Researcher: A tryptophan sits on a helical face of our target, hemerythrin from Pseudomonadota, with two arginines further along its helix.

The target sequence is MAGLEWSDALSVGVEEIDEDHKKLVGMLNELDVAVAAGHGTEVVGDILESLFSYTAWHFRHEERLMQTYGDPKFLDHKAEHEHLIASAEQFQQQYTDGSLDVAEDLLPFLKQWLTTHILGTDKTTGTFLVREME

The starting 91-residue minibinder is MKNYIYYYEVDKDGKTYKPLDLEIDADKPDVKVTAVKLKDAKDEDGNELDVAVSLLENDDGLYVRIEVEMLKKPLSDKELEKIMERVLKKL

In silico complex, binder last:
């Protein structure tokens, strides 16, 4: 599976959000590397927990900006975040149960979800925020 | 590691505050959310803290929401008091 890499095509126009997205890409790649290197379940599990915790922080970052500047699409955007968070909880349980294939199932799902979300909903939010922020 | 959220109620004089047991639902349109910028937030050991502070205002009062990124344990009362003192100076 090809790694996800940052490129300017992923920029949403808001530097502080783009920095979050760069870090998420880096954490996904860290997970990919750890799995490919055959690291044990504790190491991979720690990276996974950190990835989902940072994802939640990043979603809160976007939500705070939308609340501050009055983005009319805030609730719809937040609903997309809530759907991923619910999925992340299920993935954590599957990982604990030993039923999750991180390389074949989780990583492709997260890369596809993140790319789709950034290029769609986050770009729309970024266009709004650029106009409203000085 | 976990993200932590803390809420405080601020008195109308802008000088006194108390912890709030409840979350403030800032998703509601009648809540005004204002970012409070804090530079160089640190824990008691001098480590950088990634904090986001919001001032929340509704018909019932004025509140502060403190969100902290990926800590191994909650902030101590002393750490939170330092943040709140800085917040109140900006009000």
């Amino acid at each position: 599976m090809a790694g996800l890499e940052w490129s300017d095509a992923l920029s949403v126009g808001v530097e502080e959000i783009d920095e979050d997205h760069k870090k998420l890409v880096g954490m996904l790649n860290e997970l990919d590397v750890a799995v490919a290197a055959g690291h044990g379940t504790e190491v991979v599990g720690d990276i996974l927990e950190s990835l989902f915790s940072y994802t939640a922080w990043h979603f809160r970052h976007e939500e705070r900006l939308m609340q501050t500047y009055g983005d009319p699409k805030f609730l719809d955007h937040k609903a997309e975040h809530e759907h991923l968070i619910a999925s992340a909880e299920q993935f954590q349980q599957q990982y604990t149960d030993g039923s999750l294939d991180v390389a074949e199932d989780l990583l492709p799902f997260l890369k596809q979800w993140l790319t789709t979300h950034i290029l769609g909903t986050d770009k729309t939010t970024g266009t709004f925020l650029v106009r409203e922020m000085e | 590691m976990k993200n932590y959220i803390y809420y405080y109620e601020v008195d109308k004089d802008g000088k006194t505050y108390k912890p709030l047991d409840l979350e403030i639902d800032a998703d509601k349109p009648d809540v005004k959310v204002t970012a409070v910028k804090l530079k160089d937030a640190k824990d008691e050991d001098g480590n950088e803290l990634d904090v986001a502070v919001s001032l929340l205002e509704n018909d019932d009062g004025l509140y502060v929401r403190i969100e902290v990124e990926m800590l191994k344990k909650p902030l101590s009362d002393k750490e939170l008091e330092k943040i709140m003192e800085r917040v109140l100076k900006k009000l």

Modeller: Every structure and outcome here comes from computer prediction, and none from a binding measurement.

Researcher: What does Glu67→Ser do, on the binder's fifth strand?

Modeller: It ranks far worse than the start, which remains the incumbent. Glu67 lies against the target's Trp57 and forms salt bridges with its Arg60 and Arg64. With serine, the binder cannot be placed reliably, probably because both charge and reach are gone.

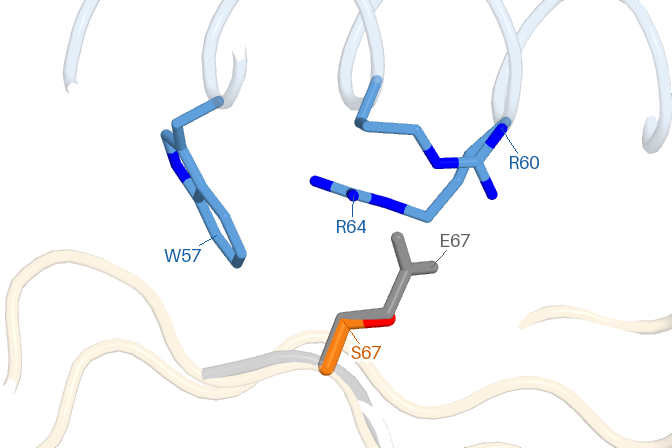
Glu67→Ser overlaid on the earlier pose, with the old side chain gray, the new one orange, and target Trp57, Arg60 and Arg64 blue. Each close-up shows one of several predicted models, with close polar atoms joined by dashes; the text goes by what most predictions agree on, which may be fewer bonds.

Researcher: And Glu69→Pro, in the following loop?

Modeller: Predicted binding is stronger, making this the incumbent. Both residues rest on the target's Tyr54 and Trp57, but proline's nonpolar ring may suit these aromatics better and stiffen the loop. Among other shifts, binder Asp27 gains a salt bridge to target Arg64.

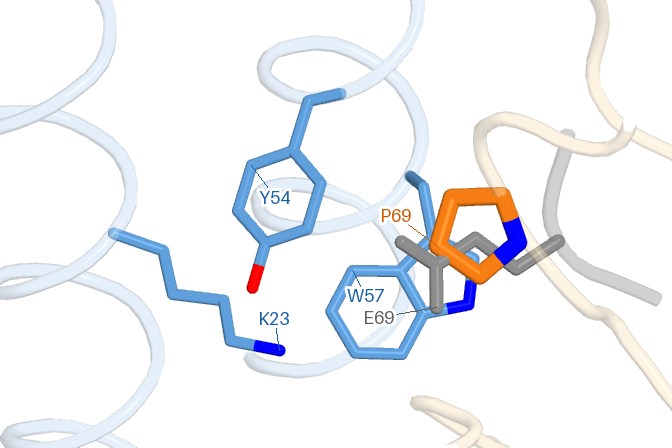
Glu69→Pro with target Lys23, Tyr54 and Trp57.

Researcher: What about Val36→Phe, on strand three?

Modeller: It ranks higher and is carried forward. Valine has no consistent contact, and phenylalanine only grazes target His61. The benefit may come through its neighbours: binder Ala35 now meets target Arg64, and binder Lys37 reaches target Asp20 and Trp57.

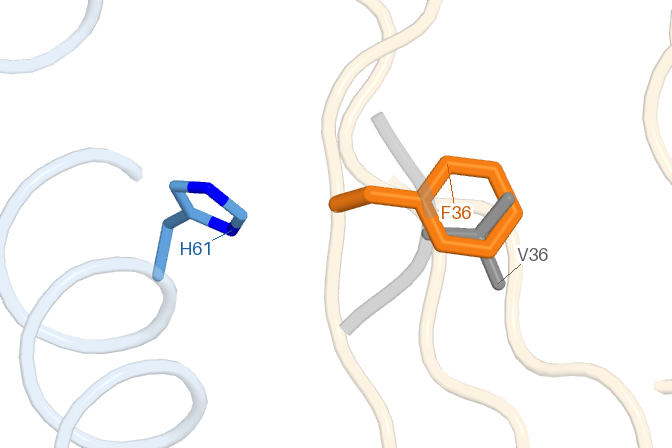
Val36→Phe beside target His61.

Researcher: How does Ala52→Gly fare, on strand four?

Modeller: This candidate ranks lower than the incumbent. Alanine's methyl group fits against target Trp57 and His61, whereas glycine hardly reaches the tryptophan. Losing that small nonpolar contact, and perhaps loosening the strand, could explain the drop.

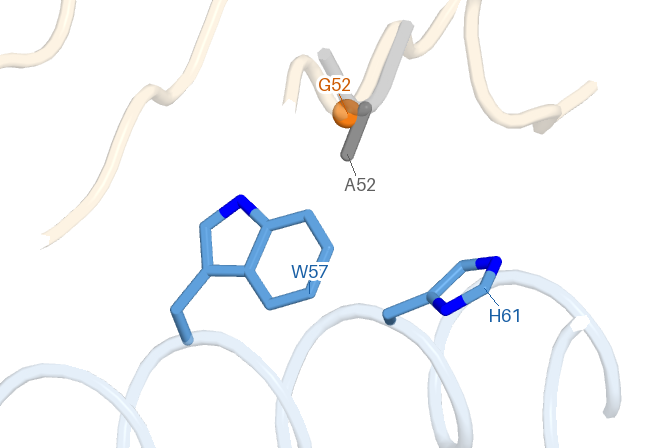
Ala52→Gly with target Trp57 and His61.

Researcher: And the same substitution in a loop, Ala26→Gly?

Modeller: Predicted binding is weaker, so alanine stays. The backbone hydrogen bond to target Gln67 survives, but the contact with target Arg64 disappears. Glycine may also leave the loop too flexible.

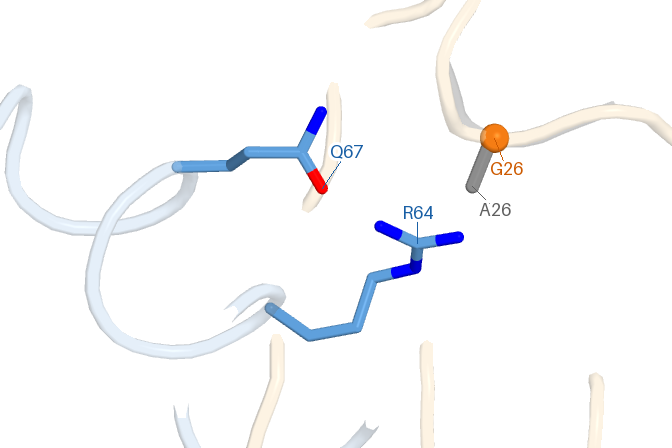
Ala26→Gly with target Arg64 and Gln67.

Researcher: What follows from Ser54→Thr, on strand four?

Modeller: The ranking is about level, and the incumbent stands. Serine only brushes target Arg64, while threonine's extra methyl allows closer packing, without evident benefit.

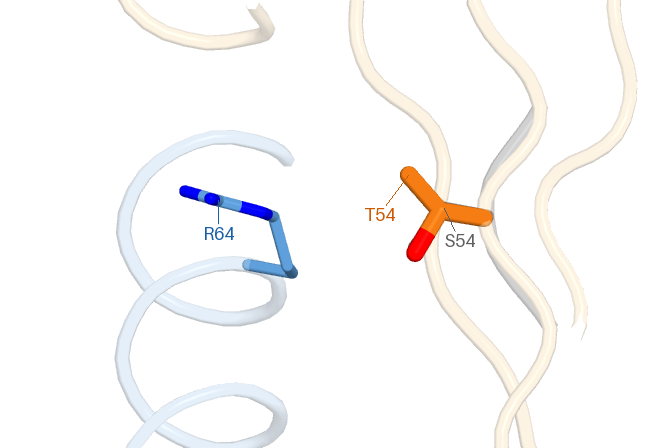
Ser54→Thr beside target Arg64.

Researcher: What about Ala35→Thr, on strand three?

Modeller: It ranks far lower. Either residue touches target Arg64 and makes a backbone hydrogen bond to target Thr68, so the local contacts don't explain it. Binder Ala26 and Asp27 do lose their contacts with that arginine, suggesting that a bulkier, branched side chain disturbs how the binder sits.

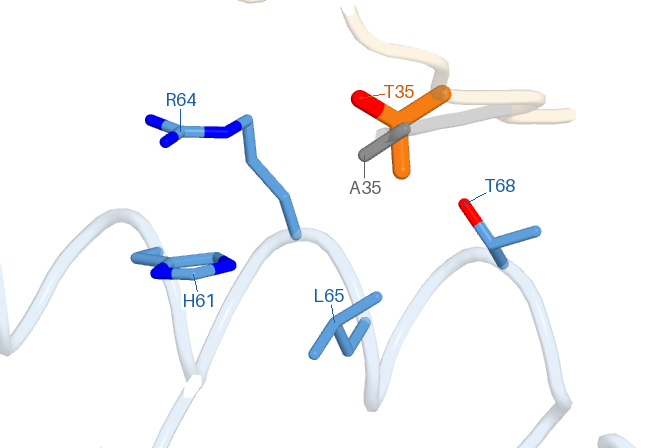
Ala35→Thr among target His61, Arg64, Leu65 and Thr68.

Researcher: And Val51→Glu, in the loop before strand four?

Modeller: Predicted binding is weaker. Both residues merely skim target Trp57. Elsewhere, binder Lys37 stops packing against target Glu16, and target Arg64 trades binder Ala26 and Asp27 for Glu67. Repulsion between the new carboxylate and the target's Glu16 is one possible cause.

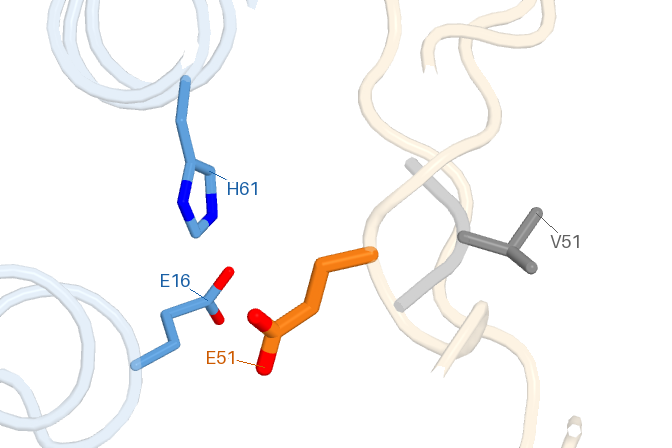
Val51→Glu with target Glu16 and His61, the old binder overlaid on the new pose.

Researcher: How does Lys37→Thr compare, on strand three?

Modeller: It ranks worse, so lysine stays. On the target, lysine hydrogen-bonds to the Glu16 backbone, pairs with Asp20 and lies along Trp57 and His61. Threonine keeps only His61. Polar and nonpolar contacts vanish together, so this candidate cannot separate their roles.

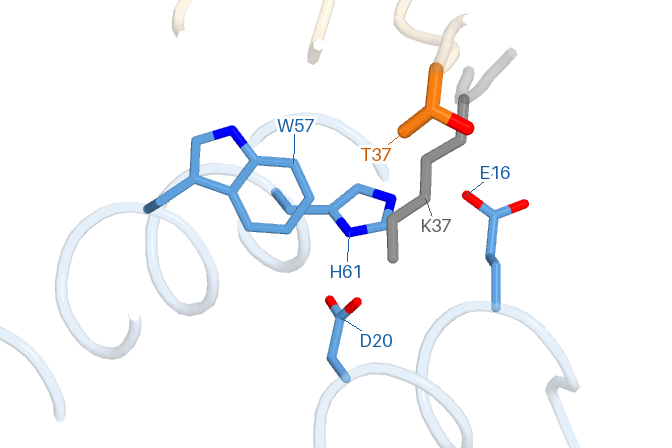
Lys37→Thr with target Glu16, Asp20, Trp57 and His61.

Researcher: And Thr34→Glu, on the same strand?

Modeller: Predicted binding is essentially unchanged, and threonine is retained. Each side chain has only a glancing contact with target Thr68, so this position seems peripheral.

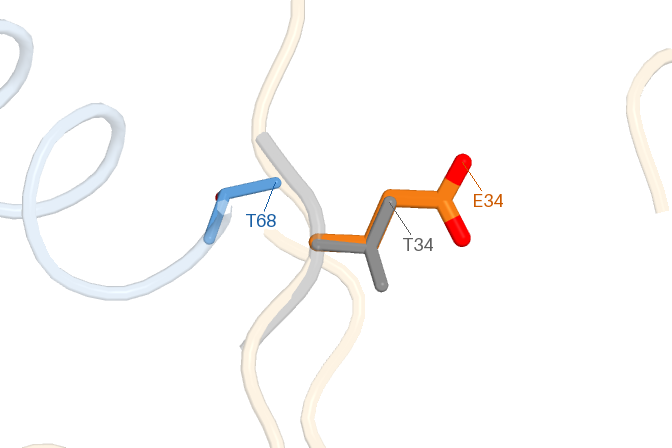
Thr34→Glu beside target Thr68.

Researcher: What does Arg65→Glu do, on strand five?

Modeller: It ranks better and becomes the incumbent. The binder's arginine puts a positive charge near target Arg64, whereas glutamate forms a salt bridge with it. Turning repulsion into attraction is the likely reason, though binder Met1 and Met70 also gain backbone hydrogen bonds and a few packing contacts disappear.

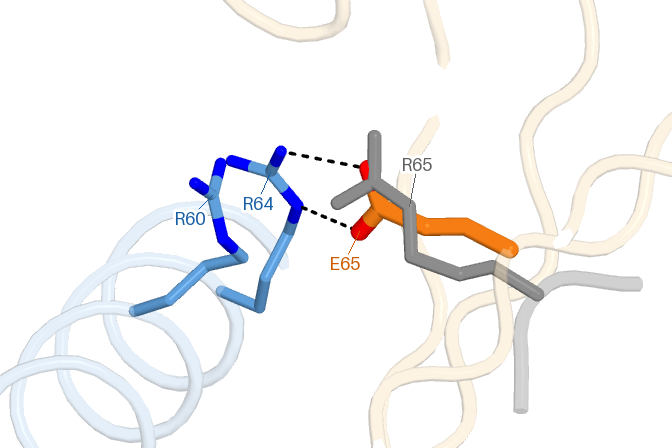
Arg65→Glu with target Arg60 and Arg64.

Researcher: Further along that strand, what about Glu67→Asp?

Modeller: It roughly ties with the incumbent, which keeps glutamate. Aspartate preserves the salt bridge to target Arg60, along with the packing and backbone hydrogen bond to target Trp57. Set beside the serine result, this suggests that charge matters more here than length.

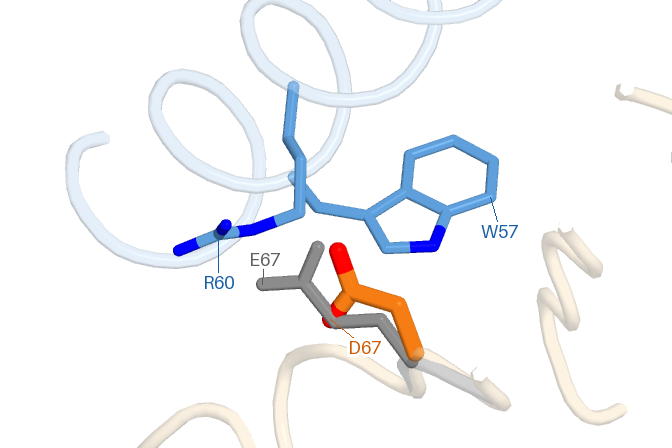
Glu67→Asp with target Trp57 and Arg60.

Researcher: And Asn3→Ile, in the loop near the binder's amino terminus?

Modeller: Predicted binding is much weaker. Asparagine hydrogen-bonds to both the backbone and side chain of target Ser53. Isoleucine's side chain can do neither and finds no lasting contact. The binder shifts, and its Met1, Asp27 and Met70 each lose an interaction.

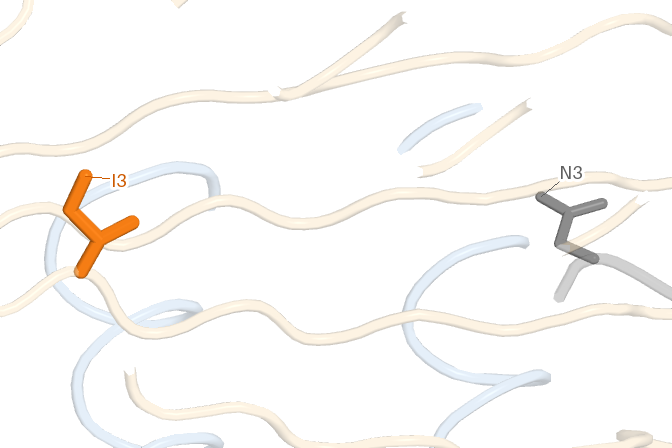
Asn3→Ile, with the old binder overlaid on the new pose and no target residue near enough to draw.

Researcher: What about Asn3→Gln instead?

Modeller: The ranking hardly moves, and asparagine stays. Glutamine hydrogen-bonds to target Ser53 through its backbone and leans on target Trp57. Asparagine's exact bonds therefore seem dispensable, provided a polar residue keeps this loop against the helix.

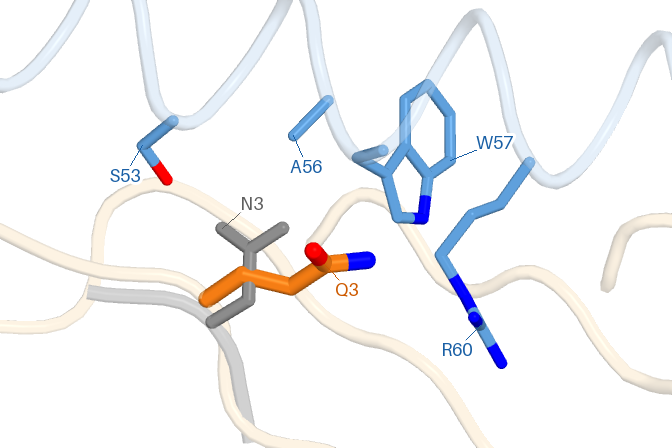
Asn3→Gln with target Ser53, Ala56, Trp57 and Arg60.

Researcher: And Met1→Val, at the terminus itself?

Modeller: This candidate ranks about the same and is not adopted. The backbone hydrogen bond to target Glu49 persists with either side chain. Valine adds packing against target Glu49 and Ser50, apparently worth little.

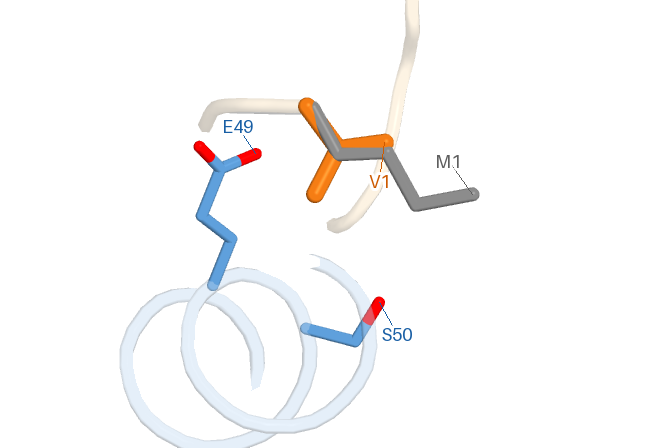
Met1→Val beside target Glu49 and Ser50.

Researcher: Back on strand five, how does Glu65→Asp fare?

Modeller: Predicted binding is comparable, so glutamate remains. Aspartate pairs with target Arg60 as well as Arg64, but binder Asp27 loses its own bridge to the latter. These effects may cancel, and either acid appears to serve.

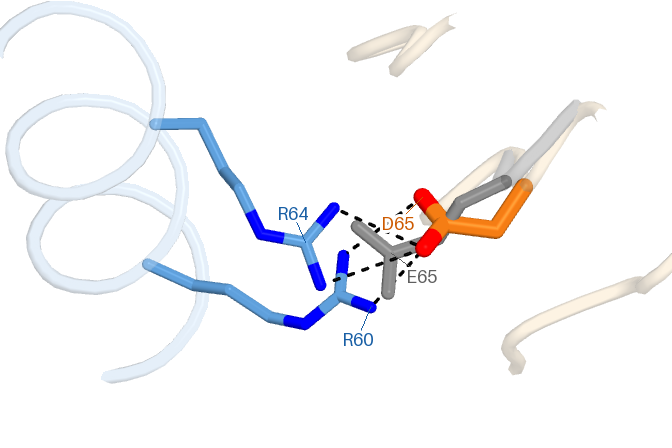
Glu65→Asp with target Arg60 and Arg64.

Researcher: And Lys37→Leu, on strand three?

Modeller: It ranks about level, leaving the incumbent in place. Leucine gives up the polar bonds to target Glu16 and Asp20 but still covers target Trp57 and His61. Since threonine loses the tryptophan and ranks worse, nonpolar reach seems more important here than charge.

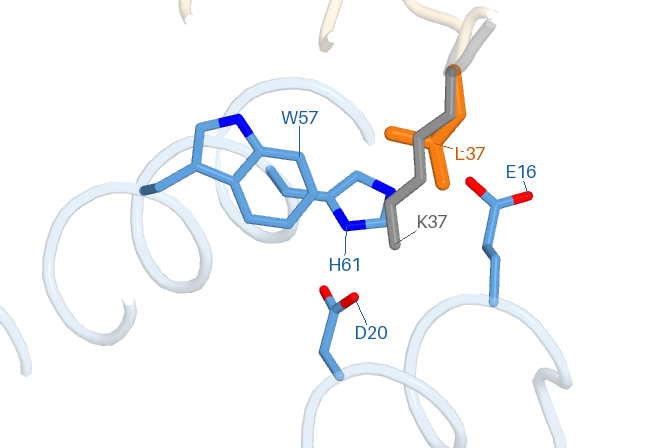
Lys37→Leu with target Glu16, Asp20, Trp57 and His61.

Researcher: Which design is best overall?

Modeller: The one carrying Glu69→Pro, Val36→Phe and Arg65→Glu. It ranks far higher than the start, and its interface is predicted with confidence.

Its sequence is MKNYIYYYEVDKDGKTYKPLDLEIDADKPDVKVTAFKLKDAKDEDGNELDVAVSLLENDDGLYVEIEVPMLKKPLSDKELEKIMERVLKKL

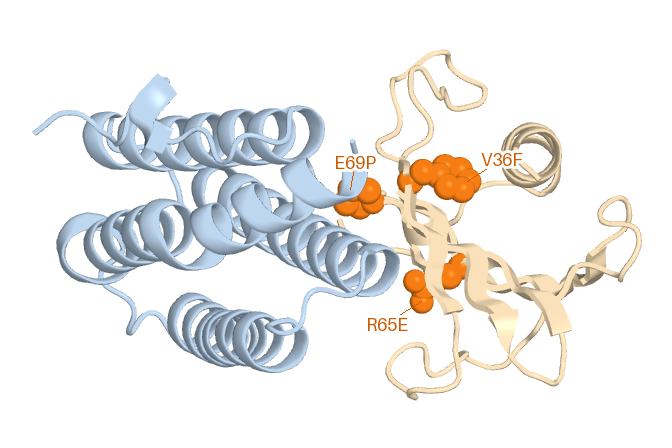
The final complex, with the target pale blue, the binder pale orange and the side chains that differ from the start as orange spheres.

Researcher: So what does this target want from a binder?

Modeller: The predictions favor acidic residues at binder positions 65 and 67, facing the target's Arg64 and Arg60. Around the target's Tyr54, Trp57 and His61, they favor nonpolar surface: proline at binder position 69, alanine at 52, and a side chain at 37 long enough to reach the tryptophan. Phenylalanine at 36 helps, perhaps indirectly, and position 3 suits an amide beside target Ser53.

On the binder, they argue against arginine at 65, serine at 67 and glutamate at 51, against stripping Ala26 or Ala52 down to glycine, and against isoleucine at 3 or threonine at 35 or 37. Extra contacts alone, as at positions 1 and 54, need not strengthen predicted binding.